Nanobody design against a Flavobacteriales plasmid stabilization protein

The target is a plasmid stabilization protein from Flavobacteriales.

Target sequence: MKFKVLADPRVQLDLQEAMDFLKSRRKGLELRFIADYKNCLRILGTNPFFDVRYNEIRCLPLQVFKYLIRFKVDEENKTVIVITVISTYRDPKTSWLQK

Starting nanobody, numbered sequentially along the chain: QVQLVESGGGLVQAGGSLRLSCAASGRTASYRDMGWFRQAQGKEREFVATISPLGSYTYYTNSVKGRFTISRDDATNTVYLQMNSLKPEDTAIYYCAAERSIFTVDDDPLDKYAYWGQGTQVTVSS

Here is the predicted structure of the unmutated complex.
Amino acid sequence: MKFKVLADPRVQLDLQEAMDFLKSRRKGLELRFIADYKNCLRILGTNPFFDVRYNEIRCLPLQVFKYLIRFKVDEENKTVIVITVISTYRDPKTSWLQK
Amino acid sequence: QVQLVESGGGLVQAGGSLRLSCAASGRTASYRDMGWFRQAQGKEREFVATISPLGSYTYYTNSVKGRFTISRDDATNTVYLQMNSLKPEDTAIYYCAAERSIFTVDDDPLDKYAYWGQGTQVTVSS
């Protein structure tokens, strides 16, 4: 276990939007979503060195839900910074952070 | 805001069992990692066990692995610690704890957990 995992404050909005959406589909899906997300954060804390996709941004898909964690690694400070969490069904055509 | 109330502590003979309960209040309690810590007299508070939502991840300190089982009921927001094969060195005040933020992870237990119960005493006699 080597890395502290932090999130950009705006990620709270991403996660709340996902949880609200999933809860509206079926009560309990939001609980399963946050569990999936937390497991992925634990993976990032252990080994965050997934391939860089663009401009030092790396991606990790959730295990169960169709969402993607986009993050950077600050290796010097042993920190992972989660930048956004986005639905893969809603991947915009032209966002440079998503490319 | 999370409030935590422990119960189930007491005096037990070595080799015996106890089950601790932690009632959590607050709507976000079910989304949080929960943990048990203990503090023996004259020692620092130490990590015992943690459990993620739905019980999908659990982790134990080495000295209790195989003897203690952490579990949770997310419908009632209650966390349990089943303690079997108790030893005198398990004597301590046991604290239930809830993580500060559901959106980040920190490996340092003292930074990760922000909500604490008042504690319940467990005493294991020889």

All structures and binding outcomes here are computed predictions rather than laboratory measurements.

1. If Y31N+R32K is applied to the binder, predicted binding drops sharply. In the starting CDR1, Tyr31 lies against target Met19, Leu31 and Ile34 and hydrogen-bonds to Glu30, while binder Arg32 only grazes target Lys38. The variant cannot be placed reliably. Losing the aromatic cover over a hydrophobic patch is a plausible cause, though the two changes are not separated.

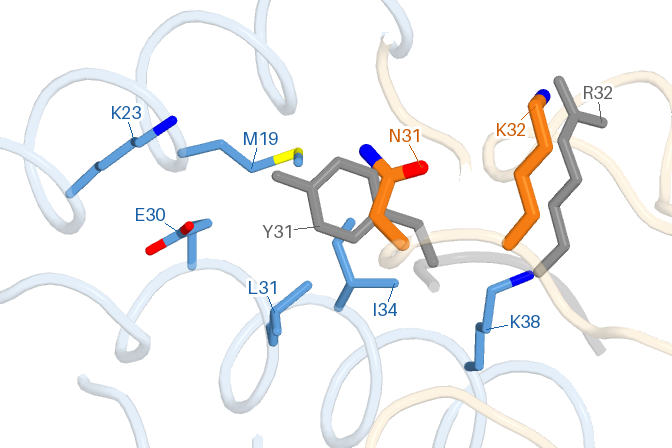
Y31N+R32K near target Met19, Glu30, Leu31, Ile34 and Lys38, with old side chains gray, new ones orange and target residues blue. Throughout, dashed lines are the polar contacts of just the one model drawn; only those that persist from model to model count as bonds in the text.

2. The model says V105W strengthens the interface with the target. In CDR3, Val105 touches only target Leu41. Trp105 keeps that contact, reaches target Val5 and Arg42, and forms a backbone-to-backbone hydrogen bond with Val5, so the large ring probably helps by spanning strand and helix. Binder Asp111 also gains a salt bridge to target Lys4. This variant becomes the parent sequence.

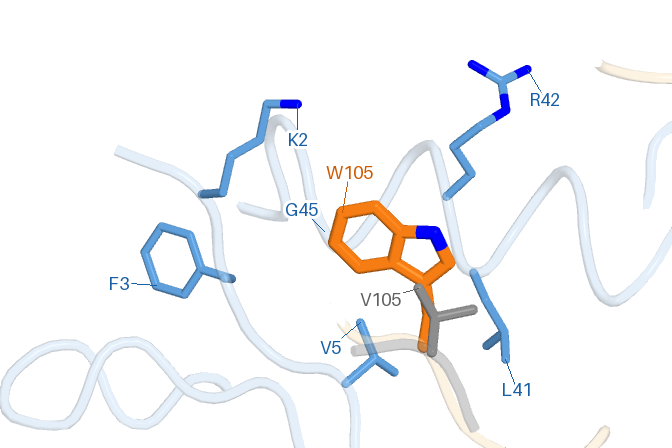
V105W with target Val5, Leu41, Arg42 and Gly45.

3. With D33Q, the binder is expected to bind the target less strongly. Asp33 in CDR1 forms a salt bridge with Lys38 on a target helix, whereas neutral Gln33 hardly reaches it. Polarity alone seems a poor substitute for the negative charge.

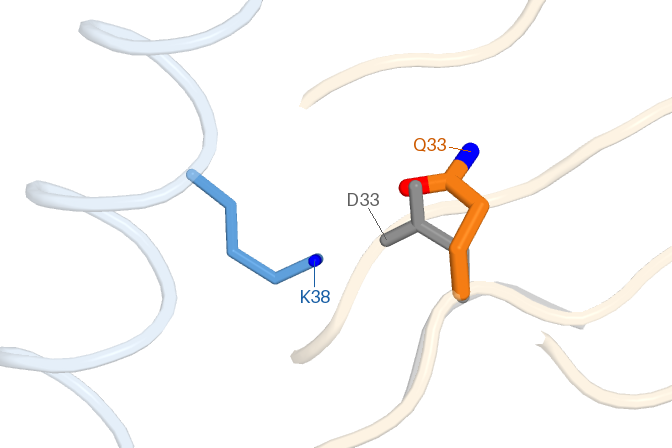
D33Q beside target Lys38.

4. Judged against the parent sequence, the D106G variant's modelled hold is looser. Asp106 in CDR3 rests against target Lys4 and pairs with its charge; glycine makes no lasting contact. The bridge from binder Asp111 to that lysine also disappears. Lost packing, lost charge and a more flexible loop may all contribute.

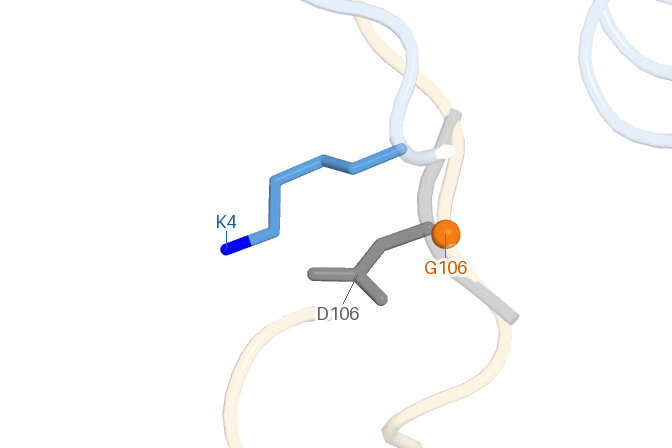
D106G beside target Lys4.

5. The P109N+D111E variant's engagement with the target is predicted to intensify. Binder position 109 has no stable target contact before or after, and Glu111 gives up the salt bridge that Asp111 makes with target Lys4. The contacts do not explain the gain. Both CDR3 changes join V105W in the parent sequence.

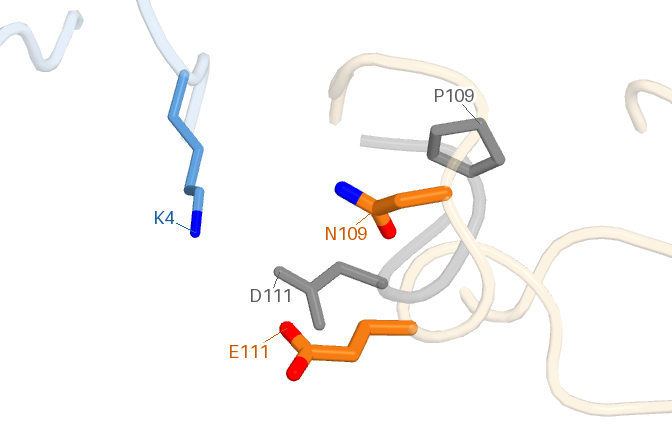
P109N+D111E with target Lys4.

6. If S52G+L54G is applied, computed binding goes down steeply. In CDR2, Leu54 nestles against target Leu31 and Arg32, and glycine leaves them uncovered; position 52 has no steady contact in either form. Binder Tyr31 also loses its hydrogen bond to target Glu30. Removing the leucine's nonpolar bulk is the likelier cause.

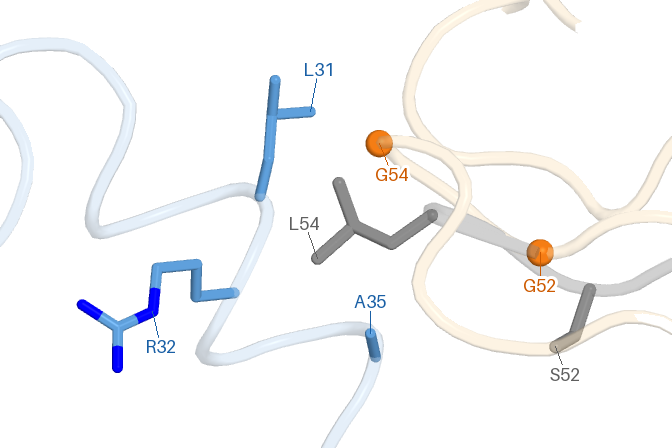
S52G+L54G near target Leu31, Arg32 and Ala35.

7. The model says P53D+F103L+W105L greatly weakens the interface. In the parent sequence, Pro53 meets target Lys38, Phe103 lies on target Gln12 and Leu15, and Trp105 covers target Val5, Leu41, Arg42 and Gly45. No dependable binding arrangement emerges for the variant. Leucines may be too small to replace the two aromatics, but no single change can be blamed.

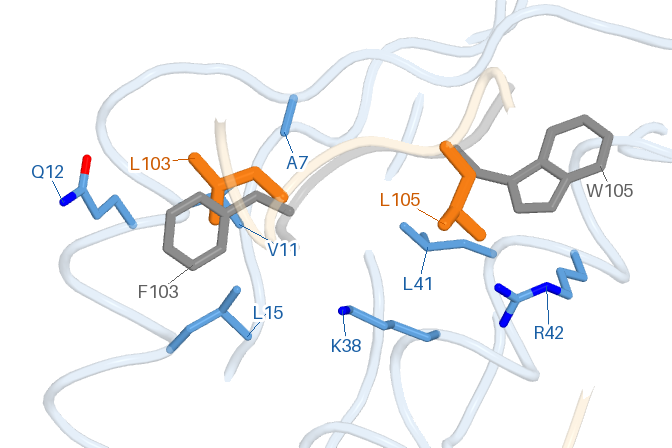
F103L+W105L with target Gln12, Leu15, Leu41 and Arg42.

8. Changed by E99A+S101Q+D107N, the binder is predicted to bind less strongly. Two CDR3 salt bridges go: Glu99 to target Lys38 and Asp107 to target Lys2. Binder position 101 merely trades a glancing contact with target Lys38 for one with Gln12. Weaker attraction to the lysines is a reasonable explanation, although the two acids need not matter equally.

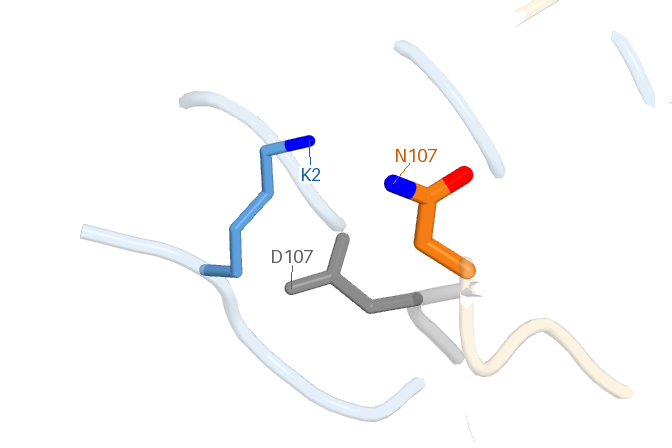
D107N beside target Lys2.

9. Against the parent sequence, the D107P variant's predicted hold is neither firmer nor looser. Proline loses the packing and salt bridge with target Lys2, and binder Asp106 loses its bridge to target Lys4. Meanwhile, binder Ser56 gains a hydrogen bond to the backbone of target Ala35, and binder Tyr57 reaches target Lys38 and Asn39. These effects may cancel. The change is not kept.

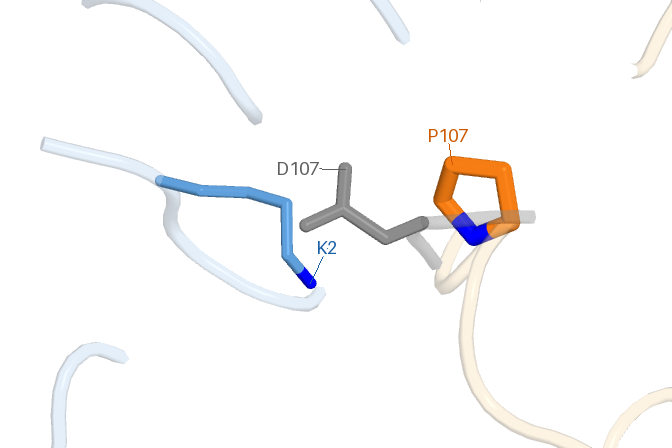
D107P beside target Lys2.

10. The S30H+D33A variant's modelled engagement fades markedly. Binder position 30 only brushes target Leu31 as either serine or histidine, but Ala33 cannot form the salt bridge to target Lys38. Binder Asp106 also loses its bridge to target Lys4. Together with D33Q, this points to a need for an acid at position 33.

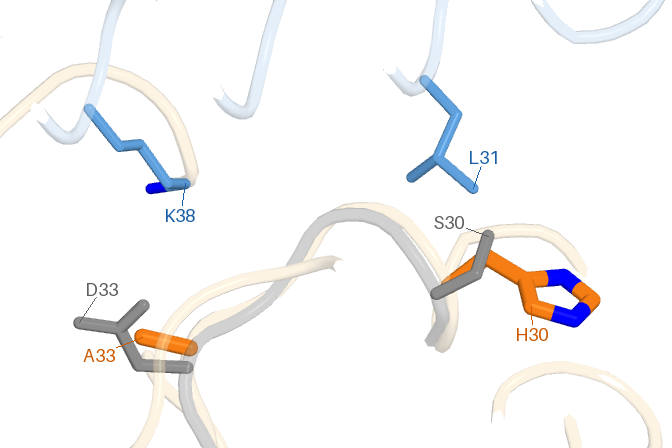
S30H+D33A with target Leu31 and Lys38.

11. If L54Y+T104S is applied, predicted binding falls a long way. Binder Leu54 sits on target Leu31 and Arg32, and binder Thr104 on target Leu6; the variant's placement is too uncertain to give new contacts. Tyrosine may crowd the helix, and serine lacks threonine's methyl group for packing, so either could be responsible.

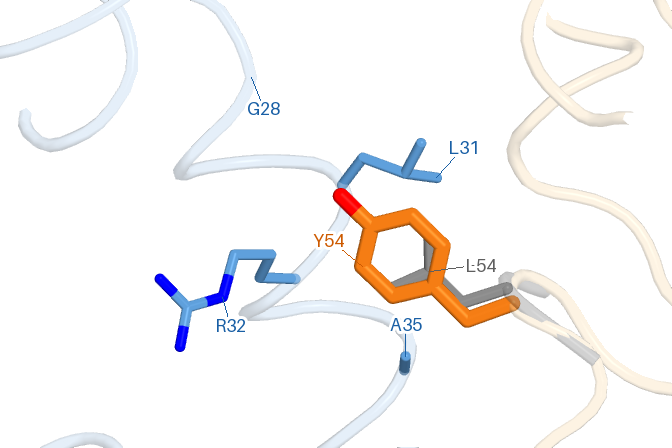
L54Y near target Gly28, Leu31, Arg32 and Ala35.

12. The model says W105S+D106N weakens the interface. Binder Ser105 retains the backbone hydrogen bond to target Val5 and still touches Leu41, but no longer reaches Arg42 or Gly45. Binder Asn106 loses the salt bridge to target Lys4, and binder Asp107 its bridge to target Lys2. Backbone pairing apparently cannot make up for reduced bulk and charge.

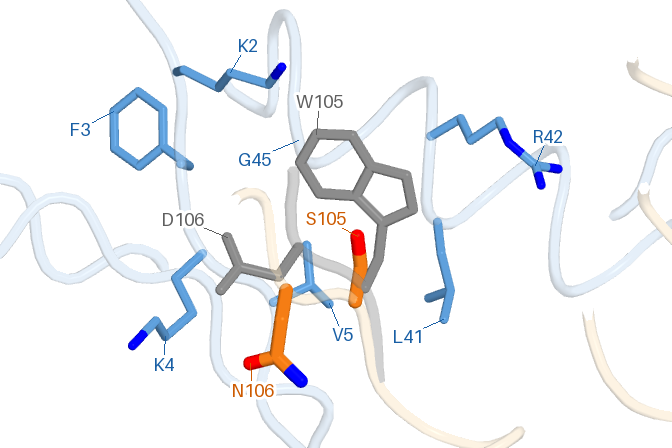
W105S+D106N with target Lys4, Val5, Leu41, Arg42 and Gly45.

13. With K112Q, the binder is expected to bind far less strongly. Neither lysine nor glutamine at this CDR3 position makes a sustained target contact, though binder Asp107 loses its salt bridge to target Lys2. D107P loses that bridge at no net cost, so the contacts do not account for this drop. An effect on loop shape is possible.

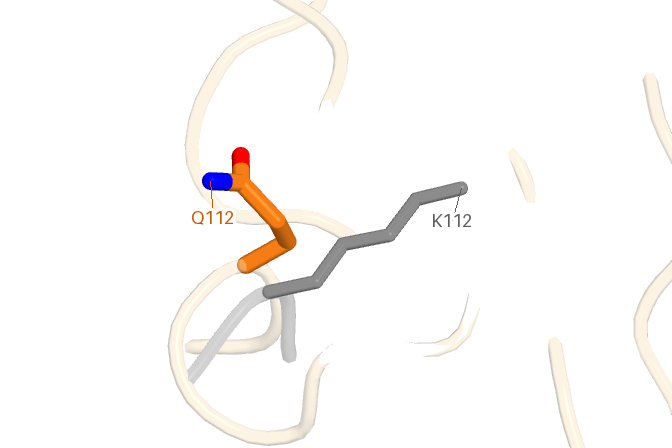
K112Q, with no target residue close enough to be drawn.

14. Judged against the parent sequence, the Y31V+I102V+D107S variant's computed hold is far looser. Binder Tyr31 and Ile102 both lean on target Ile34, and binder Asp107 pairs with target Lys2. The variant yields no trustworthy complex. Shrinking two side chains over one hydrophobic patch probably hurts, and valine cannot supply the tyrosine's hydrogen bond to target Glu30.

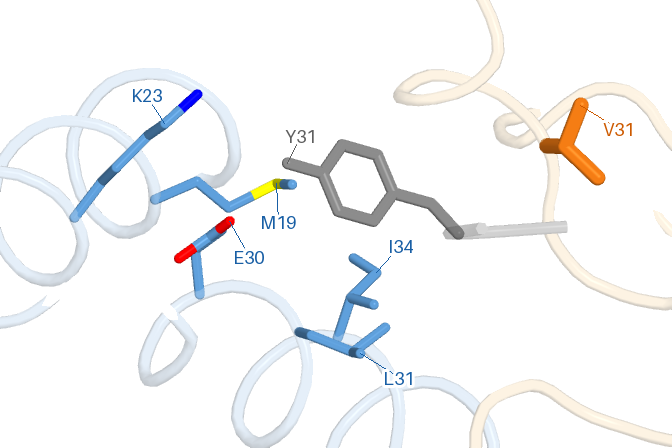
Y31V laid onto the parent sequence's pose, near target Met19, Glu30, Leu31 and Ile34.

15. The D33W+Y57H+I102S variant's engagement is predicted to fade severely. All three binder loops are affected: Asp33 pairs with target Lys38, Tyr57 lies along target Arg42, and Ile102 touches target Ile34. The model finds no convincing fit for the variant. Lost charge, tryptophan crowding and reduced nonpolar packing are all candidates.

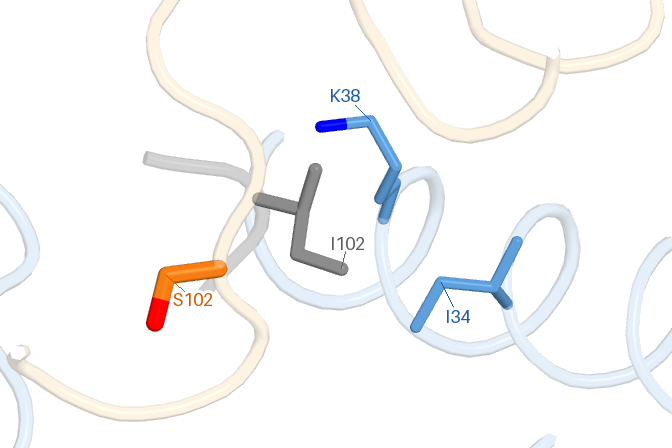
I102S laid onto the parent sequence's pose, near target Ile34 and Lys38.

16. If Y31R+P53A is applied, modelled binding goes down sharply. Of the tyrosine's partners, binder Arg31 keeps only target Leu31, and binder Ala53 loses the proline's contact with target Lys38. The nanobody shifts, breaking the backbone hydrogen bonds from Phe103 to target Tyr37 and from Trp105 to target Val5. A charged arginine seems ill suited to the largely nonpolar patch, though P53A may share the blame.

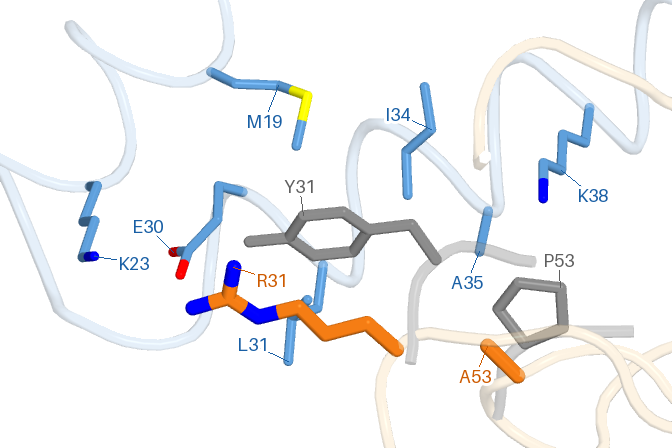
Y31R+P53A with target Met19, Glu30, Leu31, Ile34 and Lys38.

17. The model says R32Y+S52G+D107P strengthens the interface. Binder positions 32 and 52 make no stable target contact before or after, and Pro107 touches target Lys2 without the former salt bridge. Binder Asp106 loses its bridge to target Lys4, but binder Pro53 and Ser56 settle onto target Ala35, with Ser56 hydrogen-bonding to its backbone. Since D107P alone is neutral, the gain appears to need at least one other change; perhaps glycine lets CDR2 sit closer. All three enter the parent sequence.

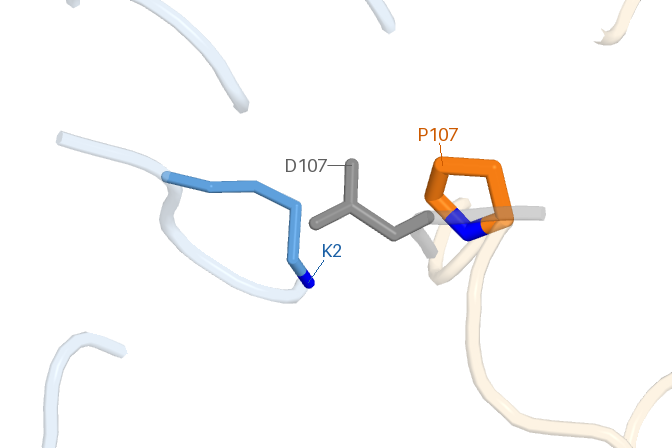
D107P next to target Lys2.

18. Changed by S30W+L54N+Y57T, the binder is predicted to bind much less strongly. Trp30 touches target Leu31, as Ser30 does. Asn54, however, loses the leucine's contacts with target Leu31, Arg32 and Ala35, while Thr57 keeps target Arg42 but not Lys38 or Asn39. Binder Ser56 also leaves target Ala35. The damage appears to center on CDR2 packing.

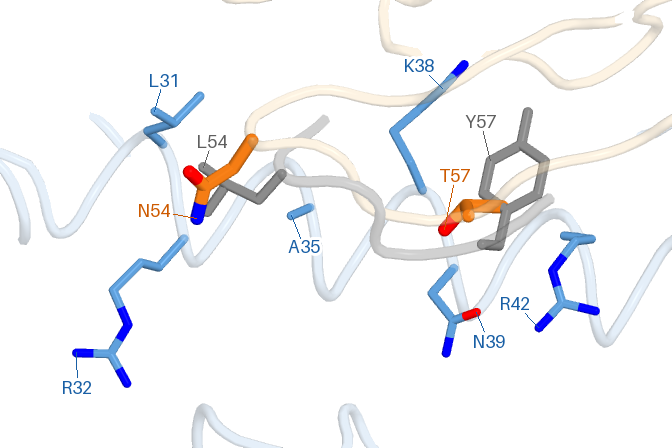
L54N+Y57T with target Leu31, Arg32, Ala35, Lys38, Asn39 and Arg42.

19. Against the parent sequence, the D33N+W105V variant's predicted hold is far looser. Binder Asn33 still touches target Lys38 but forms no salt bridge. Binder Val105 contacts only target Lys38 and Leu41, losing the tryptophan's broad coverage and its backbone hydrogen bond to target Val5. Earlier single changes at these positions suggest that both losses matter.

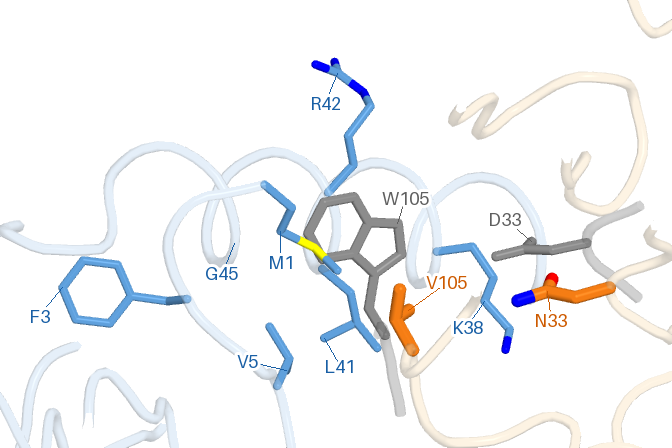
D33N+W105V with target Val5, Lys38, Leu41, Arg42 and Gly45.

The best design overall is variant 17, which carries R32Y+S52G+V105W+D107P+P109N+D111E. It is predicted to bind far better than the starting nanobody, and its interface is modelled with confidence.

Final sequence: QVQLVESGGGLVQAGGSLRLSCAASGRTASYYDMGWFRQAQGKEREFVATIGPLGSYTYYTNSVKGRFTISRDDATNTVYLQMNSLKPEDTAIYYCAAERSIFTWDPDNLEKYAYWGQGTQVTVSS

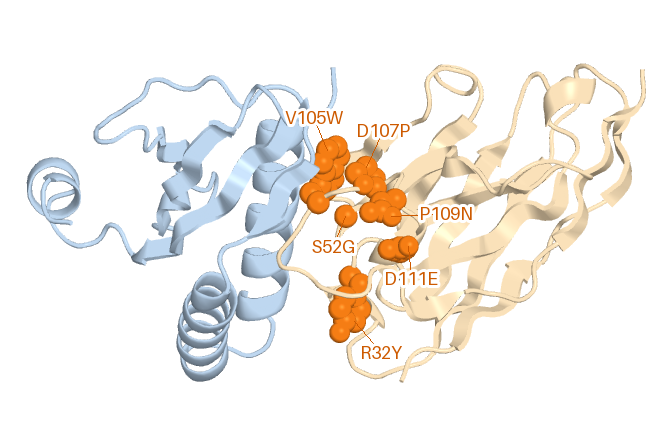
The final complex, with the target pale blue, the binder pale orange and side chains that differ from the start as orange spheres.

The predictions favor a binder that combines broad nonpolar packing with acids facing the target's lysines. The best-isolated preferences are tryptophan at binder position 105, spanning target Val5, Leu41, Arg42 and Gly45, and aspartate at 33, paired with target Lys38. Binder Glu99 shares that lysine. Aspartate is also favored at binder position 106, where in the final design it lies against target Lys4 and joins binder Asp108 in pairing with target Lys2. Binder position 107 can trade its acid for proline.

Along the target's helices, the predictions favor aromatics at binder positions 31, 57 and 103 and nonpolar side chains at 53, 54 and 102, although this evidence comes from combined changes. Every variant replacing binder Tyr31, over target Glu30, Leu31 and Ile34, or binder Leu54, over target Leu31, Arg32 and Ala35, is predicted to fare far worse.

The predictions argue against neutralizing binder Asp33 or Asp106, shrinking the aromatics, or making the packing residues polar. They also favor keeping binder Lys112, which shows that a position with no steady target contact is not necessarily free to change.